The starting design was a 93-residue minibinder set against a DUF1659 domain-containing protein from Pediococcus.

Target: MEKNWLKTAVAVTMSGEGHEDGLKRSFANMPEVVTDDQIKGLGNVLEAVSNDKFDFATVTTTEKIVNN

Starting binder: NKYFSKKKVKKVLKIAKKFFKNNPETFKKFEHILRFIVALANGDEEELKEVLKEAEEDGIKFTPEMIEKLRKEVKEDPAQAIAHALVIAQSLN

Predicted starting complex, target first:
């Protein structure tokens, strides 16, 4: 069996006043491998333009499994 | 009506400069995209024209499709648009 990467998305969750349960922002069309620095950059920019704190991110990868 | 204050833009540029410290060409691409986003948010048509001209001189093309996607994103969530610029800058070469 063979695995083929299709897509990767990152969702960044921020928390703060009015968003104590979290505010989620999604970034599609990420590269196959998403580095910690890329995730930190997204979170840090979002903190800079808001009153929220970067809480966590989730990375979702979609793969096609080919039966050969 | 200024959604992005000069203070916020300066802070974003400081973060991005650290982020791209080993990639000055990528940082330049980010600067052009950020200027474009800020001009969109402010409705500054003269700045939009100037950004497109300067970006083209640096080998960066804002396709009509990219421009329309940015317009929609800035209108819906300006914070997302600014963070998305980091991703766009890395994919432009």
């Amino acid at each position: 069996m063979e695995k083929n990467w299709l897509k990767t998305a990152v969702a960044v969750t921020m928390s703060g006043e009015g968003h104590e349960d979290g505010l989620k922002r999604s970034f599609a069309n990420m590269p196959e491998v998403v580095t910690d620095d890329q995730i930190k950059g997204l979170g840090n920019v979002l903190e800079a333009v808001s009153n929220d704190k970067f809480d966590f991110a989730t990375v979702t990868t979609t793969e096609k499994i080919v039966n050969n | 009506n200024k959604y992005f204050s000069k203070k916020k833009v300066k802070k974003v540029l400081k973060i991005a400069k650290k982020f791209f410290k080993n990639n000055p060409e990528t940082f330049k691409k980010f600067e052009h995209i950020l200027r474009f986003i800020v001009a969109l948010a402010n409705g500054d048509e003269e700045e939009l024209k100037e950004v497109l001209k300067e970006a083209e001189e640096d080998g960066i093309k804002f396709t009509p499709e990219m421009i329309e996607k940015l317009r929609k994103e800035v209108k819906e969530d300006p914070a997302q648009a600014i963070a998305h610029a980091l991703v766009i800058a890395q994919s432009l070469n």

All structures and outcomes here were predicted by computation, and none was tested experimentally.

The binder rested on the target through its first and fifth helices. From the first, Lys8, Lys11, Val12, Ile15 and Phe19 lined a helical stretch of the target from Asp37 to Val49. From the fifth, Ile82, Ala83 and Leu86 covered that stretch's hydrophobic face, and Gln90 hydrogen-bonded to its Gln38. Binder Gln80, Ala83 and His84 met Phe27 on a target strand, Val87 touched target loop residue Met30, and Asp77 formed a salt bridge with target Arg25.

## Mutant 1

With Val12 to Trp and Lys69 to Glu, engagement with the target was predicted to be greatly impaired. The bulky indole lay against target Ala48 and Val49 instead of Val45, and binder Lys11 lost Ala48, suggesting crowding between the helices. Position 69, in the fourth helix, had only grazed target Asn29 and now made no lasting contact.

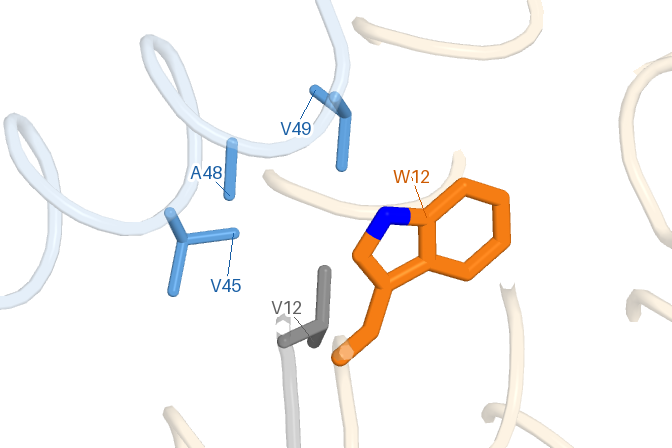
Val12 to Trp beside target Val45, Ala48 and Val49, with the old side chain gray, the new one orange and target residues blue. Here and below, any dashes link polar atoms that lie close in one sampled model; only those that persist from model to model count as bonds in the text.

## Mutant 2

For Lys8 to Arg with Leu86 to Gln, the computed verdict was a much poorer binder. No reliable bound arrangement emerged. Lys8 had touched target Val49, while Leu86 had covered Gly41, Leu42 and Val45, a nonpolar patch that probably suited an amide badly.

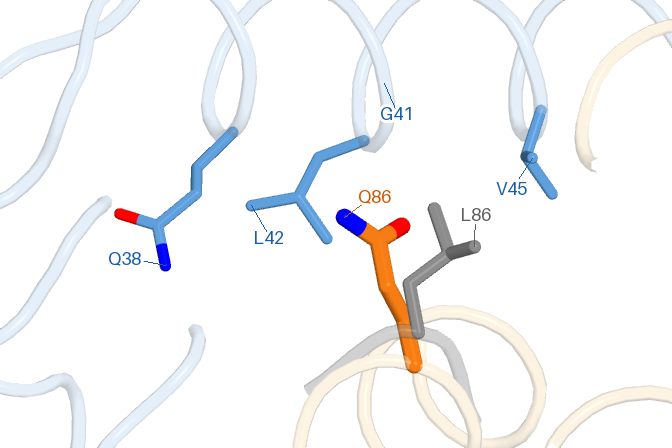
Leu86 to Gln, laid onto the earlier design's pose, near target Gly41, Leu42 and Val45.

## Mutant 3

Val12 to Leu with His84 to Met weakened predicted binding. Met84 kept histidine's contact with target Phe27, but Leu12 shifted from target Val45 to Val49, and binder Ile15 also lost Val45. Even modest growth at position 12 may have disturbed the first helix's fit.

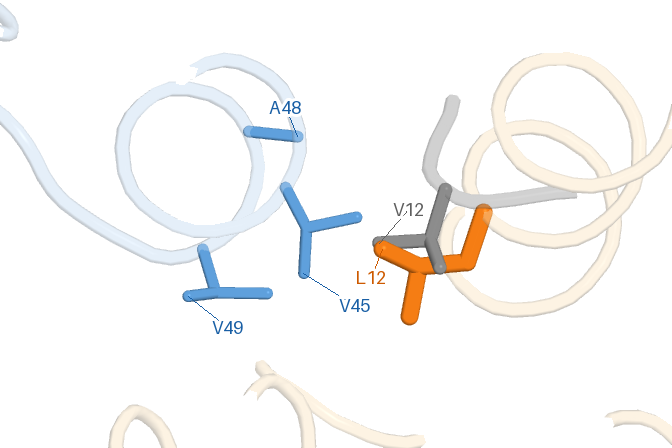
Val12 to Leu beside target Val45, Ala48 and Val49.

## Mutant 4

With Ala79 to Tyr and Ala83 to Phe, the modelled hold was far looser than that of the best design so far, and the binder could not be placed with confidence. Ala83 had nestled against target Phe27 and Leu46, with Ala79 skimming the surface nearby. Two aromatic rings probably needed more room than was available.

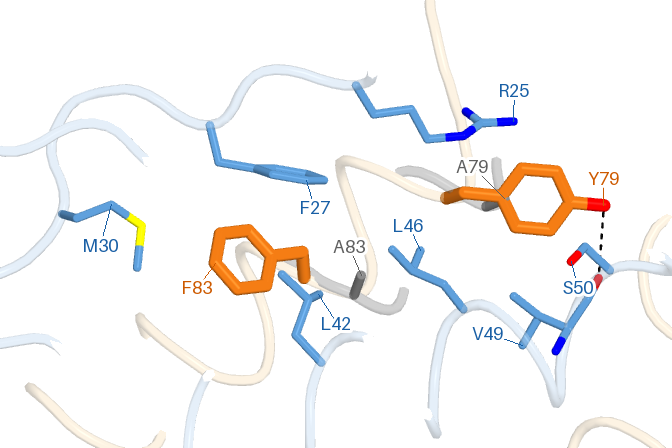
Ala79 to Tyr and Ala83 to Phe among target Arg25, Phe27, Leu46 and Val49.

## Mutant 5

Once Ile15 to Leu and Gln90 to Thr were made, predicted recognition deteriorated sharply. Leu15 still touched target Asn44 and Val45, whereas the shorter Thr90 lost the hydrogen bond to Gln38. Binder Gln80 and His84 also lost packing against the strand, though neither substitution could be blamed alone.

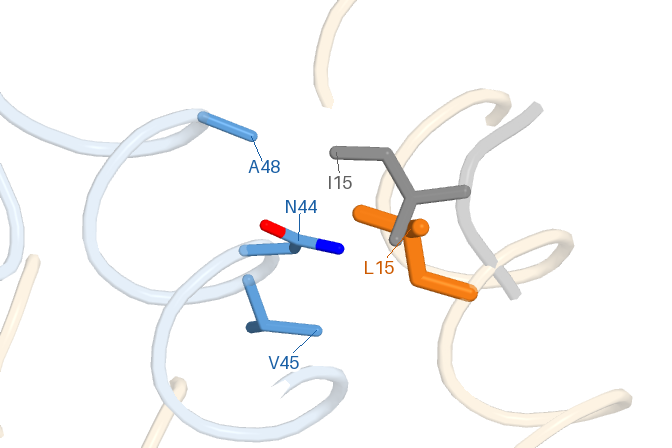
Ile15 to Leu beside target Asn44, Val45 and Ala48.

## Mutant 6

Lys69 to Asp with Ala79 to Gln read as a loss in predicted affinity. Position 69 stayed marginal, while Gln79 gained hydrogen bonds to target Arg25 and the Val49 backbone. Binder Gln80 stopped packing against Arg25, but the contacts did not clearly explain the decline.

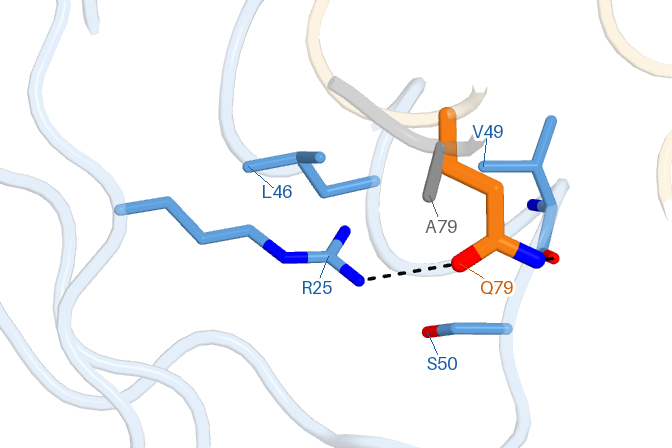
Ala79 to Gln near target Arg25, Leu46, Val49 and Ser50.

## Mutant 7

When the binder took on Leu86 to Lys and Val87 to Ile, its expected engagement was severely impaired, with no dependable pose. Isoleucine was a conservative change beside target Met30. Lysine seemed the likelier cause, since burying a charge against target Leu42 and Val45 would be costly.

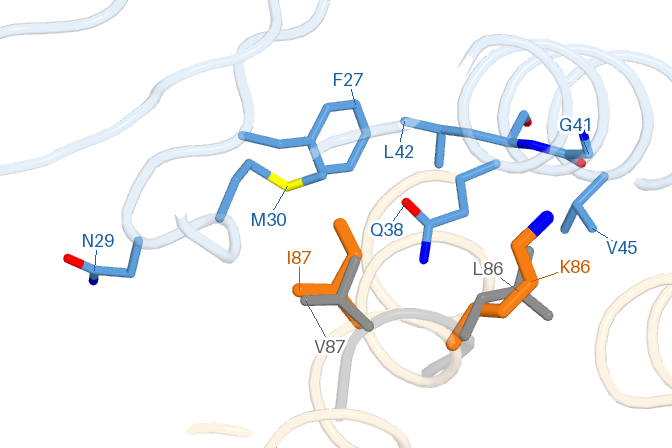
Leu86 to Lys and Val87 to Ile near target Met30, Gly41, Leu42 and Val45.

## Mutant 8

The verdict on Val12 to Met with Ile15 to Phe was a far weaker predicted binder. Its position on the target was uncertain. Both original side chains had rested on target Val45, so enlarging them together may have held the helices apart.

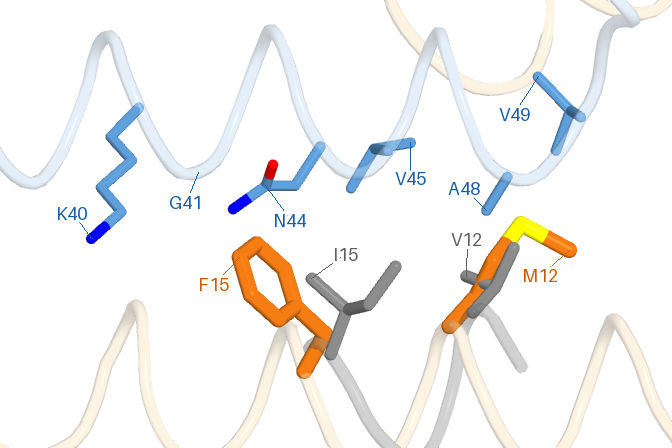
Val12 to Met and Ile15 to Phe near target Asn44, Val45, Ala48 and Val49.

## Mutant 9

Ala79 to Gln with Leu86 to Thr greatly weakened modelled binding. Gln79 again hydrogen-bonded to target Arg25 and the Val49 backbone. The small, polar Thr86, however, only brushed Leu42 and Val45, and binder Val12 and Ile15 both lost Val45. The new bonds apparently could not replace that hydrophobic cover.

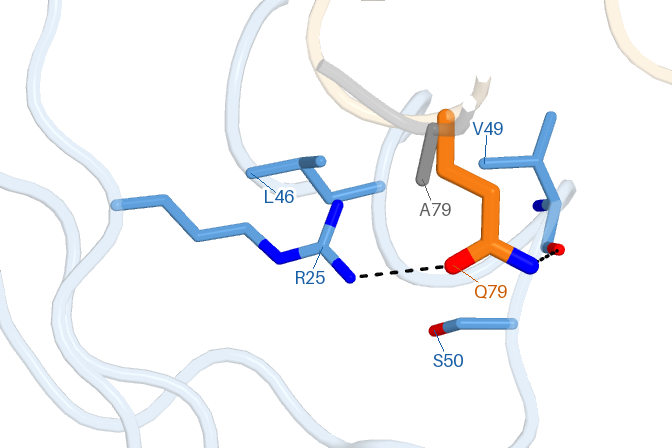
Ala79 to Gln beside target Arg25, Val49 and Ser50.

## Mutant 10

Judged against the best design so far, still the starting sequence, Gln80 to Lys with Gln90 to Ile gave a firmer predicted hold. Lys80 preserved the packing against target Arg25 and Phe27 and the hydrogen bond to the Ser26 backbone. Ile90 traded a hydrogen bond for packing against target Pro31 and Gln38, and binder Val87 gained Phe27 and Leu42, although His84 lost Phe27. Broader nonpolar contact plausibly helped. Both substitutions were carried forward.

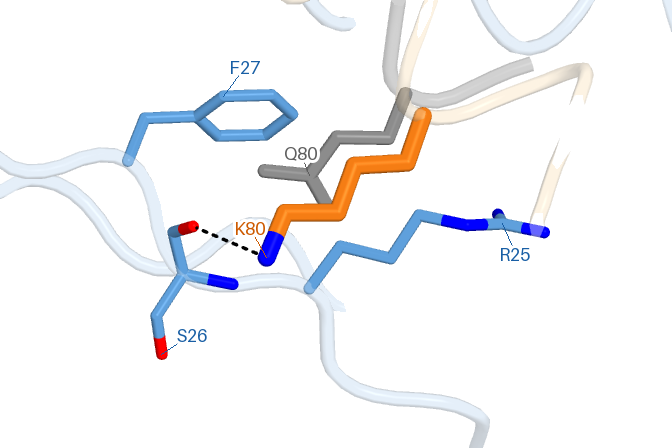
Gln80 to Lys beside target Arg25, Ser26 and Phe27.

## Mutant 11

With Tyr3 to His and Ala83 to Leu, computed recognition deteriorated badly, and no convincing complex formed. Tyr3, in a binder loop, had touched target Val49. As in mutant 4, a larger residue at 83 may have overfilled the space by target Phe27 and Leu46.

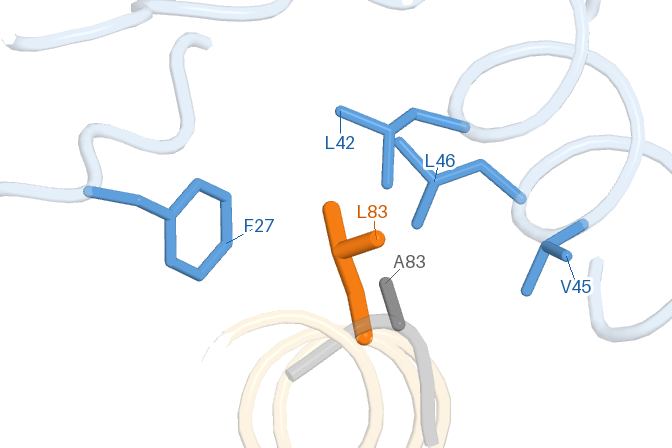
Ala83 to Leu among target Phe27, Leu42, Val45 and Leu46.

## Mutant 12

Ala79 to Pro with Val87 to Met pointed to a large loss in predicted affinity. Pro79 packed against target Arg25 and Val49, while Met87 kept Met30 and Leu42 but lost Phe27. At the target loop, binder Ile90 lost Pro31, and Ser91 lost its hydrogen bond to the Asn29 backbone. Proline's rigid ring may have changed how the fifth helix sat.

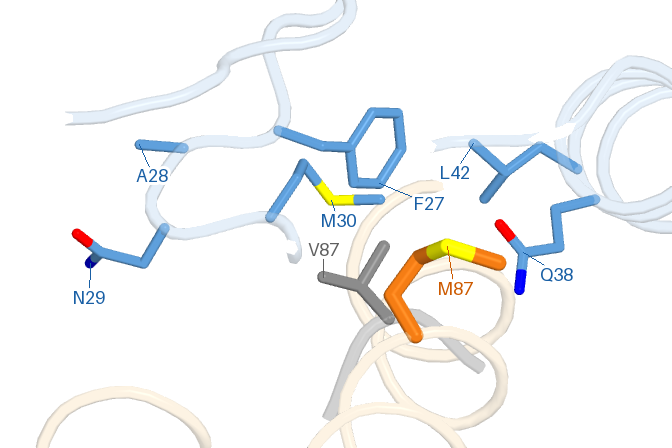
Val87 to Met near target Phe27, Met30 and Leu42.

## Mutant 13

On taking Ile82 to Ala and Val87 to Met, the binder was predicted to engage the target better. Ala82 largely gave up target Val49, while binder Ala83 gained Leu42 and Val45, and Phe4 replaced Tyr3 against Val49. The flexible Met87 left target Phe27 and Leu42 to span Met30, Pro31 and Gln38, although binder Leu86 lost Leu42 and Ile90 lost Pro31.

Trimming position 82 perhaps let the helix settle closer. Met87 had also appeared in mutant 12, so any benefit from it did not guarantee an overall gain. Both substitutions were carried forward.

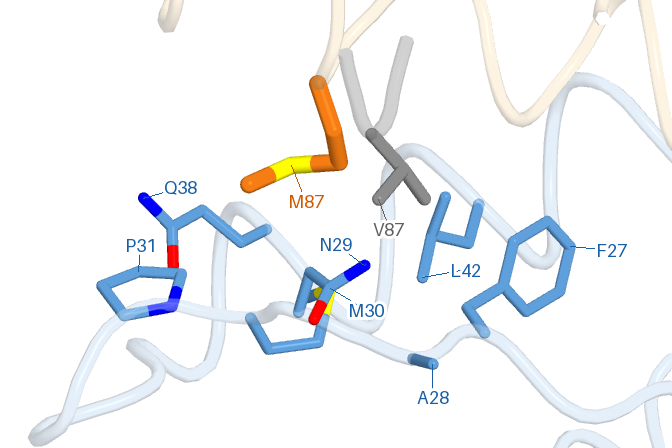
Val87 to Met near target Met30, Pro31 and Gln38.

## Mutant 14

Compared with the best design so far, Val12 to Met with Ala79 to Ile had a much looser modelled hold. Met12 added target Val49 to its Val45 contact, and Ile79 reached Arg25, Val49 and Ser50. Yet binder Ala83 lost Leu42 and Val45, and Met87 lost Pro31, as though the added bulk had propped the interface open.

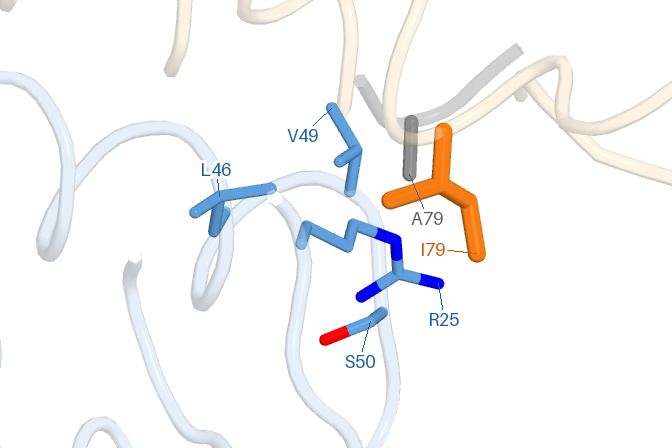
Ala79 to Ile beside target Arg25, Val49 and Ser50.

## Mutant 15

After Lys80 to Asp and Ala83 to Met, predicted recognition fell steeply, leaving no trustworthy pose. Aspartate lacked the long chain that had lain along target Arg25 and Phe27, and methionine probably crowded the hydrophobic site that alanine had fitted.

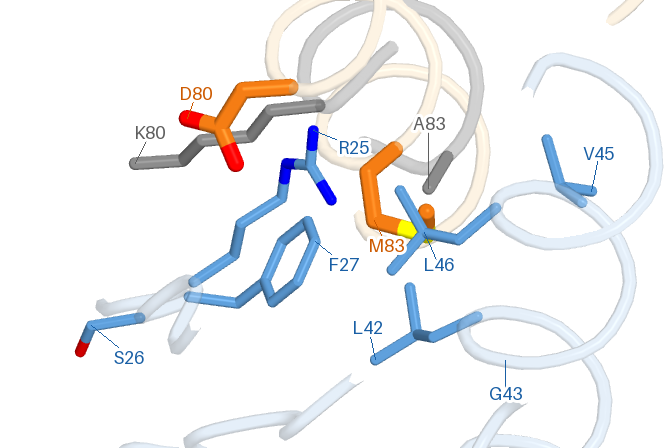
Lys80 to Asp and Ala83 to Met, laid onto the earlier design's pose, near target Arg25, Phe27, Leu42 and Leu46.

## Mutant 16

The reading for Phe19 to Ser with Lys80 to Gln was a large drop in expected affinity. Ser19 hydrogen-bonded to target Asn44 but gave up the ring's packing against Gln38 and Gly41, and binder Ile15 lost Val45. Gln80 kept target Phe27 and bonded to Arg25 instead of the Ser26 backbone. Glutamine had been accommodated there at the start, so losing the ring seemed the likelier cause.

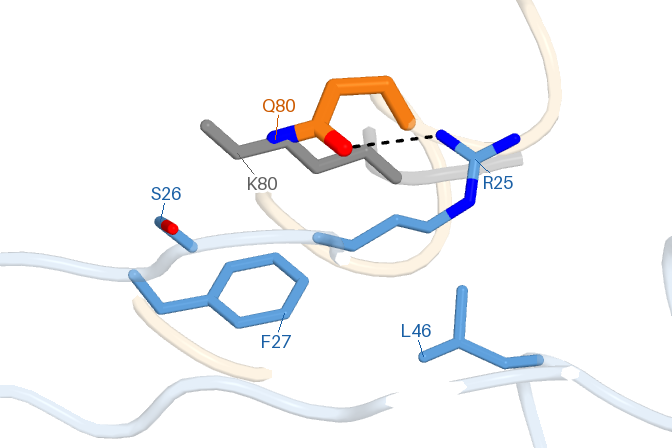
Lys80 to Gln beside target Arg25, Ser26 and Phe27.

## The best design and its interface

Mutant 13 was the best overall, with predicted binding far better than at the start. It carried Gln80 to Lys, Ile82 to Ala, Val87 to Met and Gln90 to Ile.

Final binder: NKYFSKKKVKKVLKIAKKFFKNNPETFKKFEHILRFIVALANGDEEELKEVLKEAEEDGIKFTPEMIEKLRKEVKEDPAKAAAHALMIAISLN

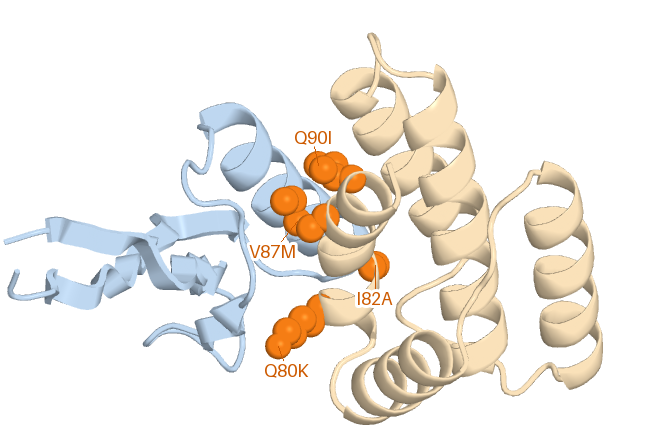
The whole final complex, with the target pale blue, the binder pale orange and side chains that differ from the start as orange spheres.

Because substitutions came in pairs, preferences at single positions remained inferences. Along the target helix, the predictions favored nonpolar cover from the binder: compact Val12, branched Ile15, aromatic Phe19, tiny Ala83 and Leu86. At the target strand, they favored a long side chain at binder position 80 that could both pack and reach the Ser26 backbone, alongside Asp77 paired with target Arg25. Near the target loop, they favored hydrophobic residues at binder positions 87 and 90, with Met87 accompanied by a small Ala82, although Ile90 kept no steady contact in the final complex.

The designs they disfavored enlarged binder positions 12, 79 or 83, or put polar side chains at 19 or 86, even when new hydrogen bonds formed. Above all, the predictions favored a close, uncrowded hydrophobic fit around target Phe27, Leu42, Val45 and Leu46.